The starting design was a nanobody set against a largely helical face of a TetR/AcrR family transcriptional regulator from Pseudomonadota. All structures and binding changes described here were computed, and none was measured.

Target sequence: MPMDQTNQPRKRPRQARSAATVANILEAAARILETTGPAGFTTNAVARVAGVSIGSLYQYFPTKEVITRELIARSNNELLVEIRKIASEGPPRNRLERILEAAVALQLRRPALARLLDQLEKQLPIVPDRDTNEALIAIITNCIQGAGFSCDPNVESLDVIAIVKSIVDAAGERDETDQLQLSIRVKRAVFGYLREPVSVQNNDWGRKQCAPLSGCHGLMTADGGGNVVAVG

Starting nanobody: QVQLVETGGGLVQAGGSLRLSCAASGNTYGIFLMGWFRQAPGKQRELVAAILLAGNAYYADSVKGRFTISRDNTKGSVYLQMNSLKPEDTAVYYCAAWSWGSPGDFKDYWGRGTQVTVSS

The two are predicted to dock like this:
């Protein structure tokens, strides 16, 4: 029988039901982490809460460290997808602010889980995810530029990411729940960092004072005096 | 809301290689699993390979060691590198993706499929 062009495969194969099982296992693990912390997080407990046999769980997740990595990947992917959506919509000038708000909102959706996953990630062997990191840096760089800031945003993109992560993680450790107040503080930190002027003596900083100057007298430079000599 | 578009199918001699690509577009929030299924004429559709967000992958026994699934989460894409192809690999290959919603109420998305034909 030919399949018609509009028909997806009509039967859910056995592995489609397995997709639901995988999702249930991940959510069970997330809830165990939230309620009992790492001490209660065992593959037997996850299997029991998910309603699957331990053998079925091991078929999908050989160790709880694999489950942990998938939960971290889930959290990171949720943020990346939201950031990509924001970066493709609305006025470029507003995108950075909206991304900062999204980062706070995602942290505060499940704050105990977010804090525990950050802690567990530090304990895992580093697995480089260069493509995701490069994608995030590129998006942040474009949004900094769209907000009207300087021409060397790659350093500033890394600093912005670090500022946001540090403030959000610290808020999580204090059990902060006020999304508006946390967003205000994150925006204050990021835009304060980006607006802070740098010395004109360092023309390679890539901020608003990096334009080369032709000759200058000392009389005009700072207060209407002579020319300023650009330093390379 | 999610659209899946497959590319890379075609005709290849036995022992040859093909690389299938599938791009997800639209509202990809919540997609946690992507994979490939295949259906040969007169047979039921079967899983070929699937991959989770952190790269944990599953393969049908018939393709282990010959096929490699990978994903690019930044593009929402999944790939199937098929090496050492055999005539029995001839099938329509479908890209599939699953997103979570409410517990127990997951959405699945399917591409239209791409034909892979392996000649002797």
């Amino acid at each position: 029988m030919p399949m018609d062009q509009t028909n997806q495969p009509r039967k859910r194969p056995r592995q489609a039901r397995s997709a639901a099982t995988v999702a249930n296992i991940l959510e069970a693990a997330a809830r165990i982490l939230e309620t009992t912390g790492p001490a209660g997080f065992t593959t037997n407990a996850v299997a029991r809460v998910a309603g699957v046999s331990i053998g079925s769980l091991y078929q999908y997740f050989p160790t709880k460290e694999v489950i942990t990595r998938e939960l971290i990947a889930r959290s990171n992917n949720e943020l990346l997808v939201e950031i990509r959506k924001i970066a493709s919509e609305g006025p470029p000038r507003n995108r950075l602010e909206r991304i900062l708000e999204a980062a706070v909102a995602l942290q505060l959706r499940r704050p105990a889980l977010a804090r525990l996953l950050d802690q567990l990630e530090k304990q895992l062997p580093i697995v480089p995810d260069r493509d995701t990191n490069e994608a995030l840096i590129a998006i942040i760089t474009n949004c900094i530029q769209g907000a009207g800031f300087s021409c060397d945003p790659n350093v500033e993109s890394l600093d912005v990411i670090a500022i946001v992560k540090s403030i959000v993680d610290a808020a999580g450790e204090r059990d902060e729940t006020d999304q508006l107040q946390l967003s205000i503080r994150v925006k204050r930190a990021v835009f304060g960092y980006l607006r802070e002027p740098v010395s004109v003596q360092n023309n390679d900083w890539g901020r608003k004072q990096c334009a080369p100057l032709s000759g200058c007298h000392g009389l005009m430079t700072a207060d209407g005096g002579g020319n300023v000599v650009a330093v390379g | 809301q999610v659209q899946l578009v497959e590319t890379g199918g075609g005709l290849v001699q036995a022992g040859g290689s093909l690389r299938l690509s599938c791009a997800a577009s639209g509202n990809t929030y919540g997609i946690f699993l992507m994979g490939w299924f295949r259906q040969a004429p007169g047979k039921q559709r079967e899983l070929v390979a699937a991959i989770l967000l952190a790269g944990n992958a599953y393969y049908a026994d018939s393709v282990k060691g010959r096929f490699t699934i990978s994903r690019d989460n930044t593009k929402g894409s999944v790939y199937l590198q098929m090496n050492s192809l055999k005539p029995e690999d001839t099938a329509v290959y479908y890209c599939a993706a699953w997103s979570w919603g409410s517990p127990g109420d997951f959405k699945d998305y399917w591409g239209r499929g791409t034909q892979v034909t392996v000649s002797s």

Residues are numbered sequentially along each chain, without an antibody scheme. The nanobody's CDR2 loop sat around the target's E70, reaching to Y60 and N77. CDR1 and CDR3 covered the target's A19, A20, V22 and A23, and extended to its R74 and E78. The framework added contacts, including a hydrogen bond from the backbone of T74 to the target's R84.

The first round made the nanobody mutations L52K/A54W/F106V. L52 had rested against the target's V22, F61 and E70, A54 against its R69 and E70, and F106 against its A20. Computed binding went down sharply, and the starting design remained the parent. The variant had no reliable pose to inspect. A charge beside nonpolar residues and a bulky ring in place of alanine were both plausible causes.

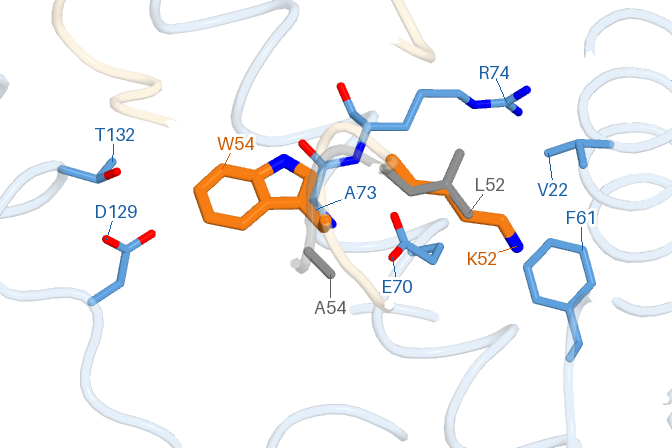
A54W and L52K laid onto the parent's pose near target V22, F61 and E70, with old side chains gray, new ones orange and target residues blue. Only one of the repeated predictions is pictured each time, with dashes for its possible hydrogen bonds; the text follows the consensus of the predictions, so the two can differ.

Round two tried L52E/Y109H, replacing the same leucine and a CDR3 tyrosine with no lasting target contact. It came out far behind in the prediction, again without a dependable pose. Both charges had now fared badly at position 52, suggesting that the target's V22 and F61 preferred a hydrophobic neighbour, though neither charge was tested alone.

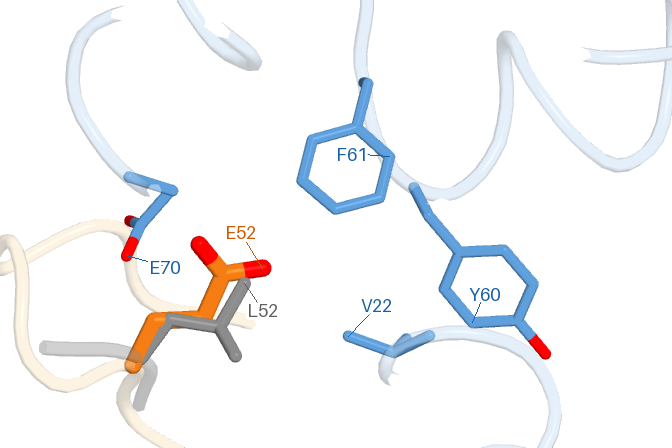
L52E laid onto the parent's pose, beside target V22, Y60, F61 and E70.

Next came A54S/F106P. The alanine had bonded to the target's E70 through its backbone, and the phenylalanine had leaned on the target's A20. The modelled interface improved, and this became the parent. S54 kept the backbone hydrogen bond and added one from its hydroxyl to E70, while P106 still touched A20. A small donor suits a carboxylate, and proline may have steadied CDR3, so either mutation could have supplied the gain.

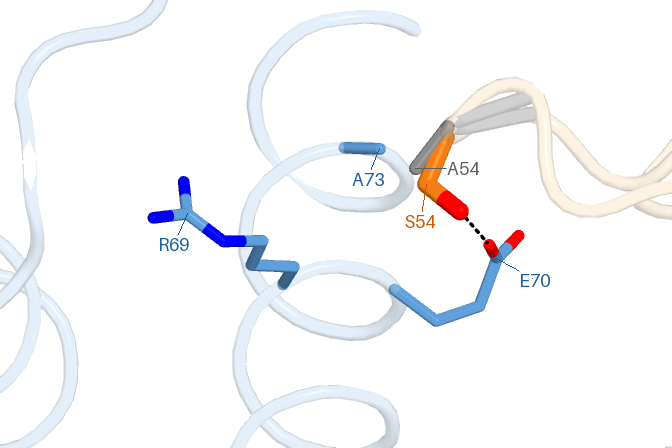
A54S beside target R69, E70 and A73.

In round four, N56H replaced a CDR2 asparagine that hydrogen-bonded to the backbone of the target's Y60. Predicted binding was improved, and the mutation was carried forward. H56 gave up that bond and settled against the target's P62 and V66, while the nanobody's S54 picked up contact with target R69. The flat ring probably covered this nonpolar patch better than the amide had.

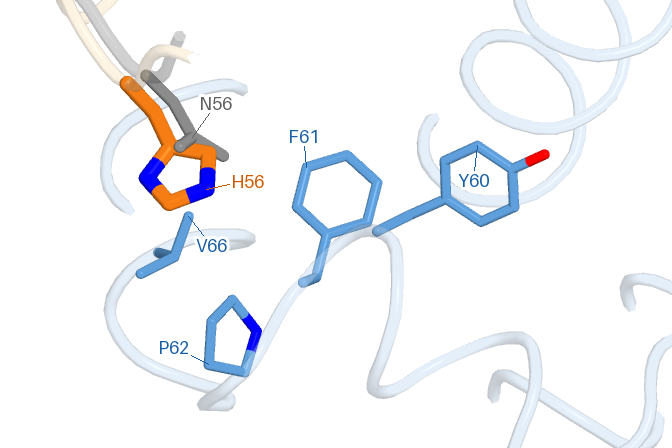
N56H among target Y60, F61, P62 and V66.

P106Y then changed the proline lying against the target's A20. It was predicted to impair binding severely. The tyrosine reached the target's A20 and A23 and hydrogen-bonded to its N24, but the nanobody's Y29 and Y58 lost their bonds to target R109 and Y60, respectively. Accommodating the ring, or losing proline's stiffness, may have disturbed the wider fit despite the local gains.

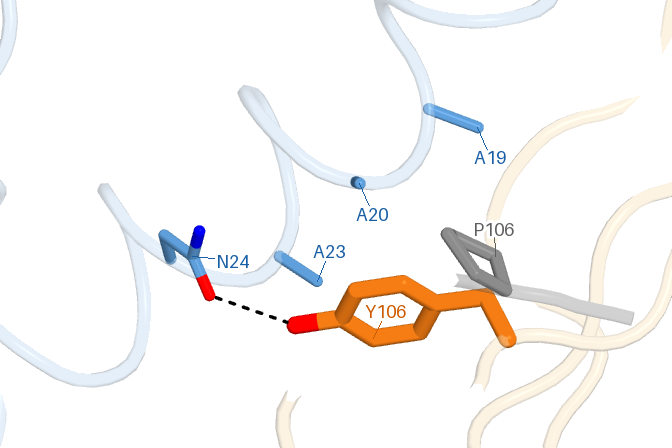
P106Y next to target A19, A20, A23 and N24.

Round six made S54L, at the serine that touched the target's R69 and bonded to its E70. The modelled interface deteriorated badly, leaving no trustworthy pose. Leucine's side chain cannot donate a hydrogen bond, but neither could the original alanine's, so bulk was the likelier problem.

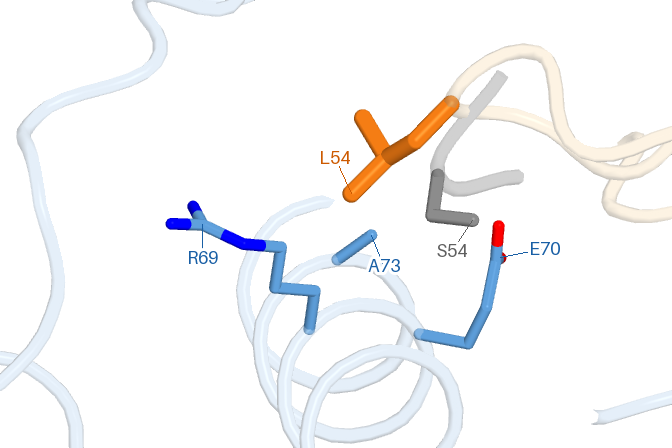
S54L with target R69, E70 and A73.

Y29F/Y58D altered two tyrosines. Y29 had lain against the target's E78 and V81 and bonded to its R109, while Y58 had rested on the target's Y60 and bonded to its backbone. Computed binding went down, and the parent stayed. F29 kept its packing without the bond, whereas D58 lost steady contact altogether. The nanobody's H56 took over the bond to Y60, but that may not have made up for the missing ring at 58.

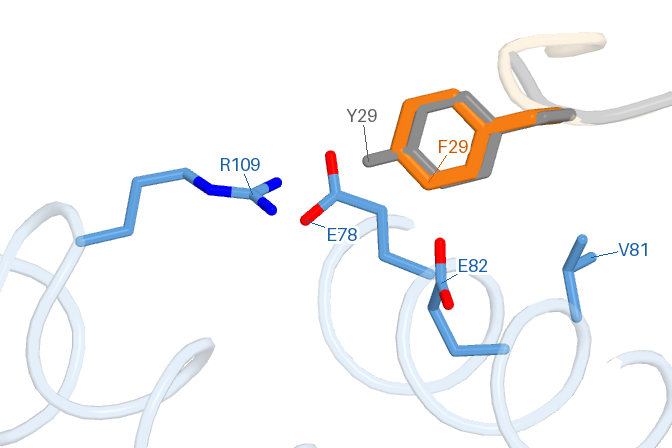
Y29F near target E78, V81 and R109.

Round eight, S54Y/G104S, changed the serine at the target's E70 and a CDR3 glycine that only grazed its A20 and N24. Predicted binding was greatly reduced, and no convincing pose emerged. G104S may have contributed, but tryptophan, leucine and tyrosine at 54 all pointed to a shortage of room.

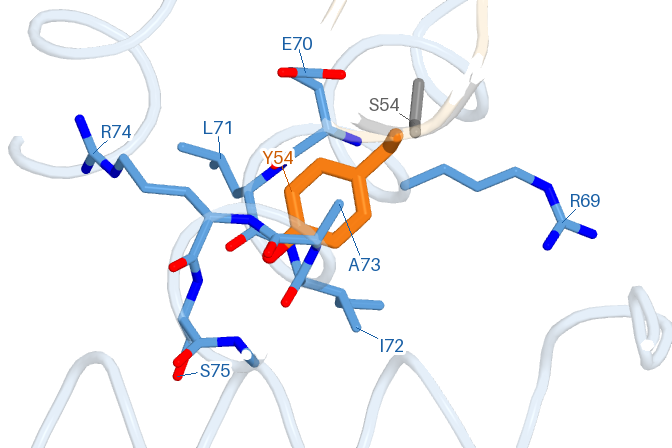
S54Y laid onto the parent's pose, along target residues R69 to N76.

Y29S/W98F/D105S followed, replacing the tyrosine bonded to the target's R109, a tryptophan on its A19 and an aspartate with no regular partner. Predicted binding was essentially unchanged, so the parent was retained. S29 just brushed the target's V81, F98 still covered A19 and S105 stayed clear, while the nanobody's T74 lost contact with target L80. The smaller ring seemed sufficient for covering an alanine.

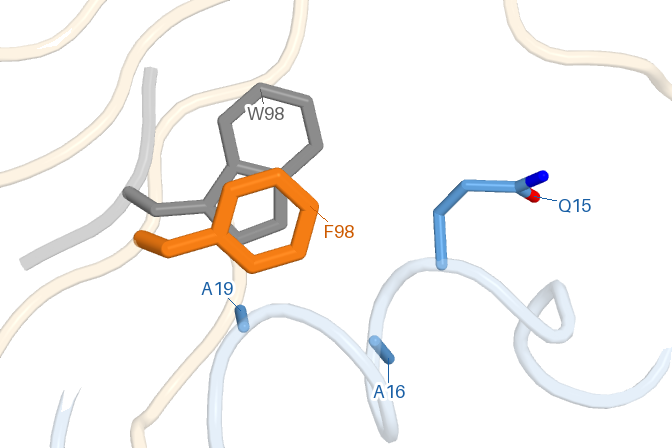
W98F beside target Q15, A16 and A19.

Round ten tested Y58F/W100Y, at the tyrosine on the target's Y60 and a tryptophan spanning its A23, L26 and R74. The pair came out about level in the prediction and was not kept. F58 stayed on Y60, whose backbone now bonded to the nanobody's H56, and Y100 held A23 and R74 but lost L26. Elsewhere, the nanobody's D105 formed a salt bridge with target R12, and its R45 backbone bonded to target Q15. Together with round seven, this suggested that the ring at 58 mattered more than its hydroxyl.

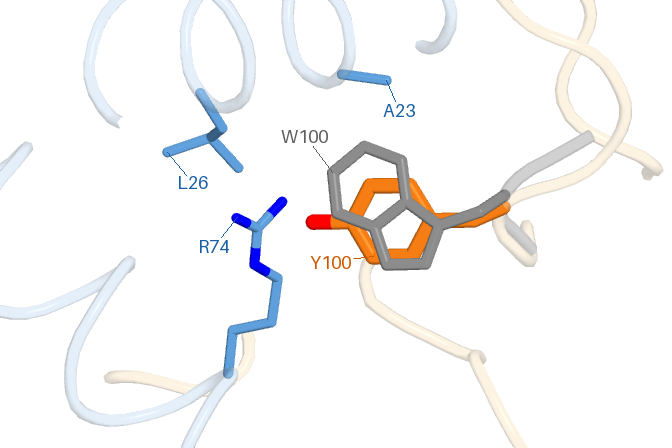
W100Y with target A23, L26 and R74.

Y29H, made alone, revisited the tyrosine touching the target's E78, V81 and R109. Computed binding held roughly steady, and the parent stood. Histidine retained only the E78 contact, implying that the bond to R109 contributed little, as is common for polar contacts that compete with water.

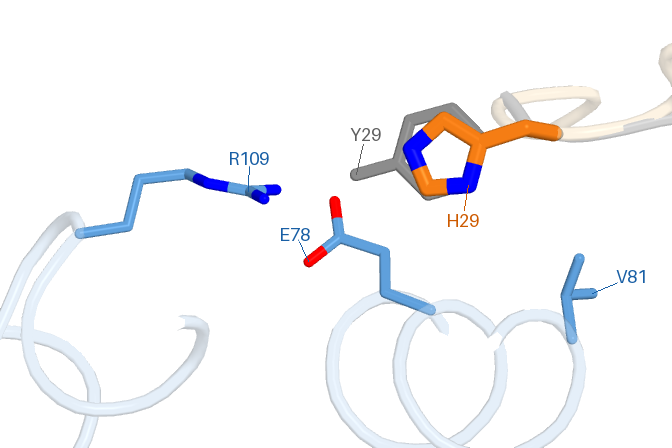
Y29H near target E78, V81 and R109.

Round twelve combined Y29S/W98F/W100Y. On the target, Y29 had met E78, V81 and R109, W98 had met A19, and W100 had met A23, L26 and R74. The combination came out ahead in the prediction and became the parent. In a shifted pose, S29 rested on V81, F98 on A19, and Y100 on A23 and R74, with a new hydrogen bond to that arginine. Each mutation had already appeared in a neutral round, so the smaller side chains may have helped jointly by letting the nanobody reseat.

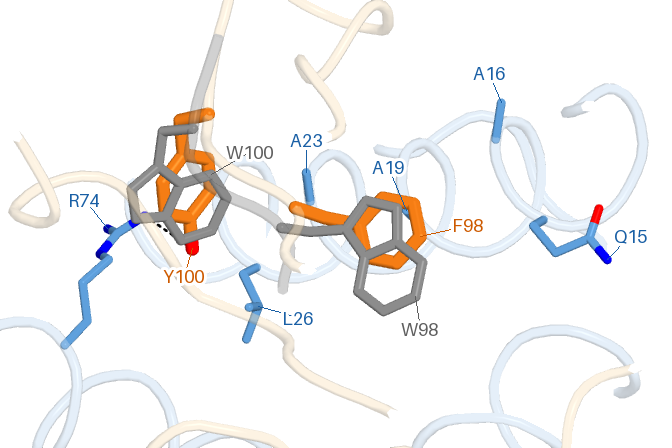
W100Y and W98F beside target A19, A23, L26 and R74.

L53V/F98W/G104A changed a leucine lying across the target's A73, R74 and N77, the phenylalanine on its A19, and a glycine whose backbone now bonded to its N24. Computed binding went down steeply. The pose moved, V53 lost R74, and A104 lost the N24 bond, although W98 added contact with target A16. Valine's shorter reach, alanine's more restricted backbone or the restored bulk at 98 could each have been responsible.

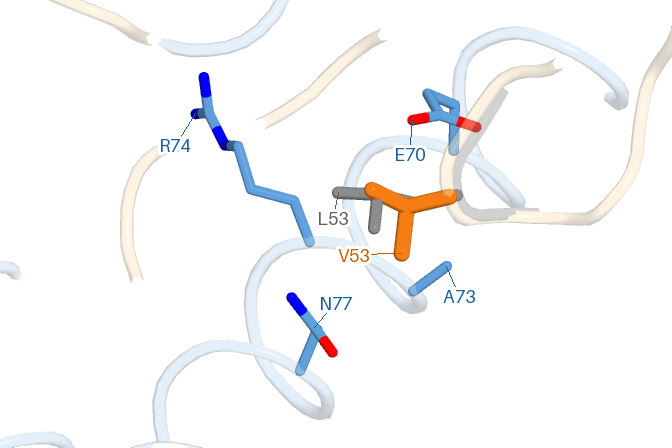
L53V with target E70, A73, R74 and N77.

In round fourteen, F32L replaced the CDR1 ring covering the target's A19, V22 and A23. This was predicted to impair binding greatly, and the variant could not be placed with confidence. Since leucine is also hydrophobic, the patch probably depended on phenylalanine's broad, flat shape.

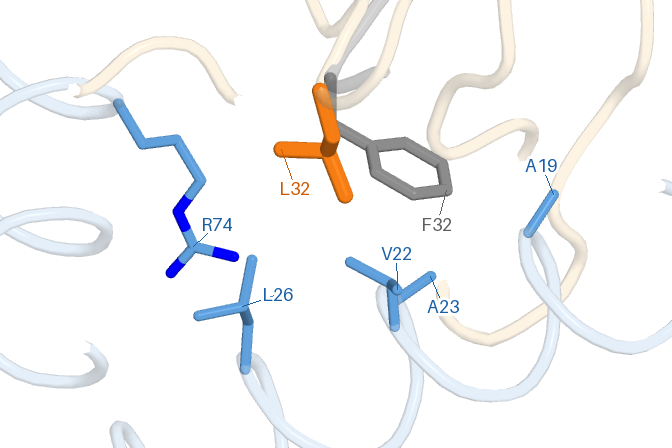
F32L near target A19, V22 and A23.

The best design was the one from round twelve. It carried Y29S/A54S/N56H/W98F/W100Y/F106P and came out far ahead of the start in the prediction, with a confidently modelled interface.

Final nanobody: QVQLVETGGGLVQAGGSLRLSCAASGNTSGIFLMGWFRQAPGKQRELVAAILLSGHAYYADSVKGRFTISRDNTKGSVYLQMNSLKPEDTAVYYCAAFSYGSPGDPKDYWGRGTQVTVSS

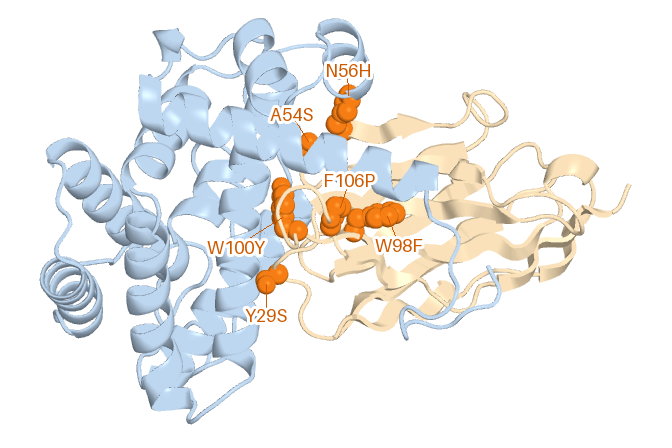
The final complex, with the target pale blue, the nanobody pale orange and side chains that differ from the start as orange spheres.

Against this target, the predictions favored a snug CDR2: leucines at 52 and 53, a small hydrogen-bond donor at 54 for the target's E70, histidine at 56 for its P62 and V66, and an aromatic ring at 58 for its Y60. Over the target's A19 to N24 stretch, they favored a nanobody with F32, G104 and P106, plus F98 and Y100 when combined with serine at the otherwise tolerant position 29. They argued most clearly against bulk at 54, leucine at 32 and tyrosine at 106. Charge at 52, aspartate at 58, a shorter side chain at 53 and replacement of G104 also looked worth avoiding, although those were tested only alongside other mutations.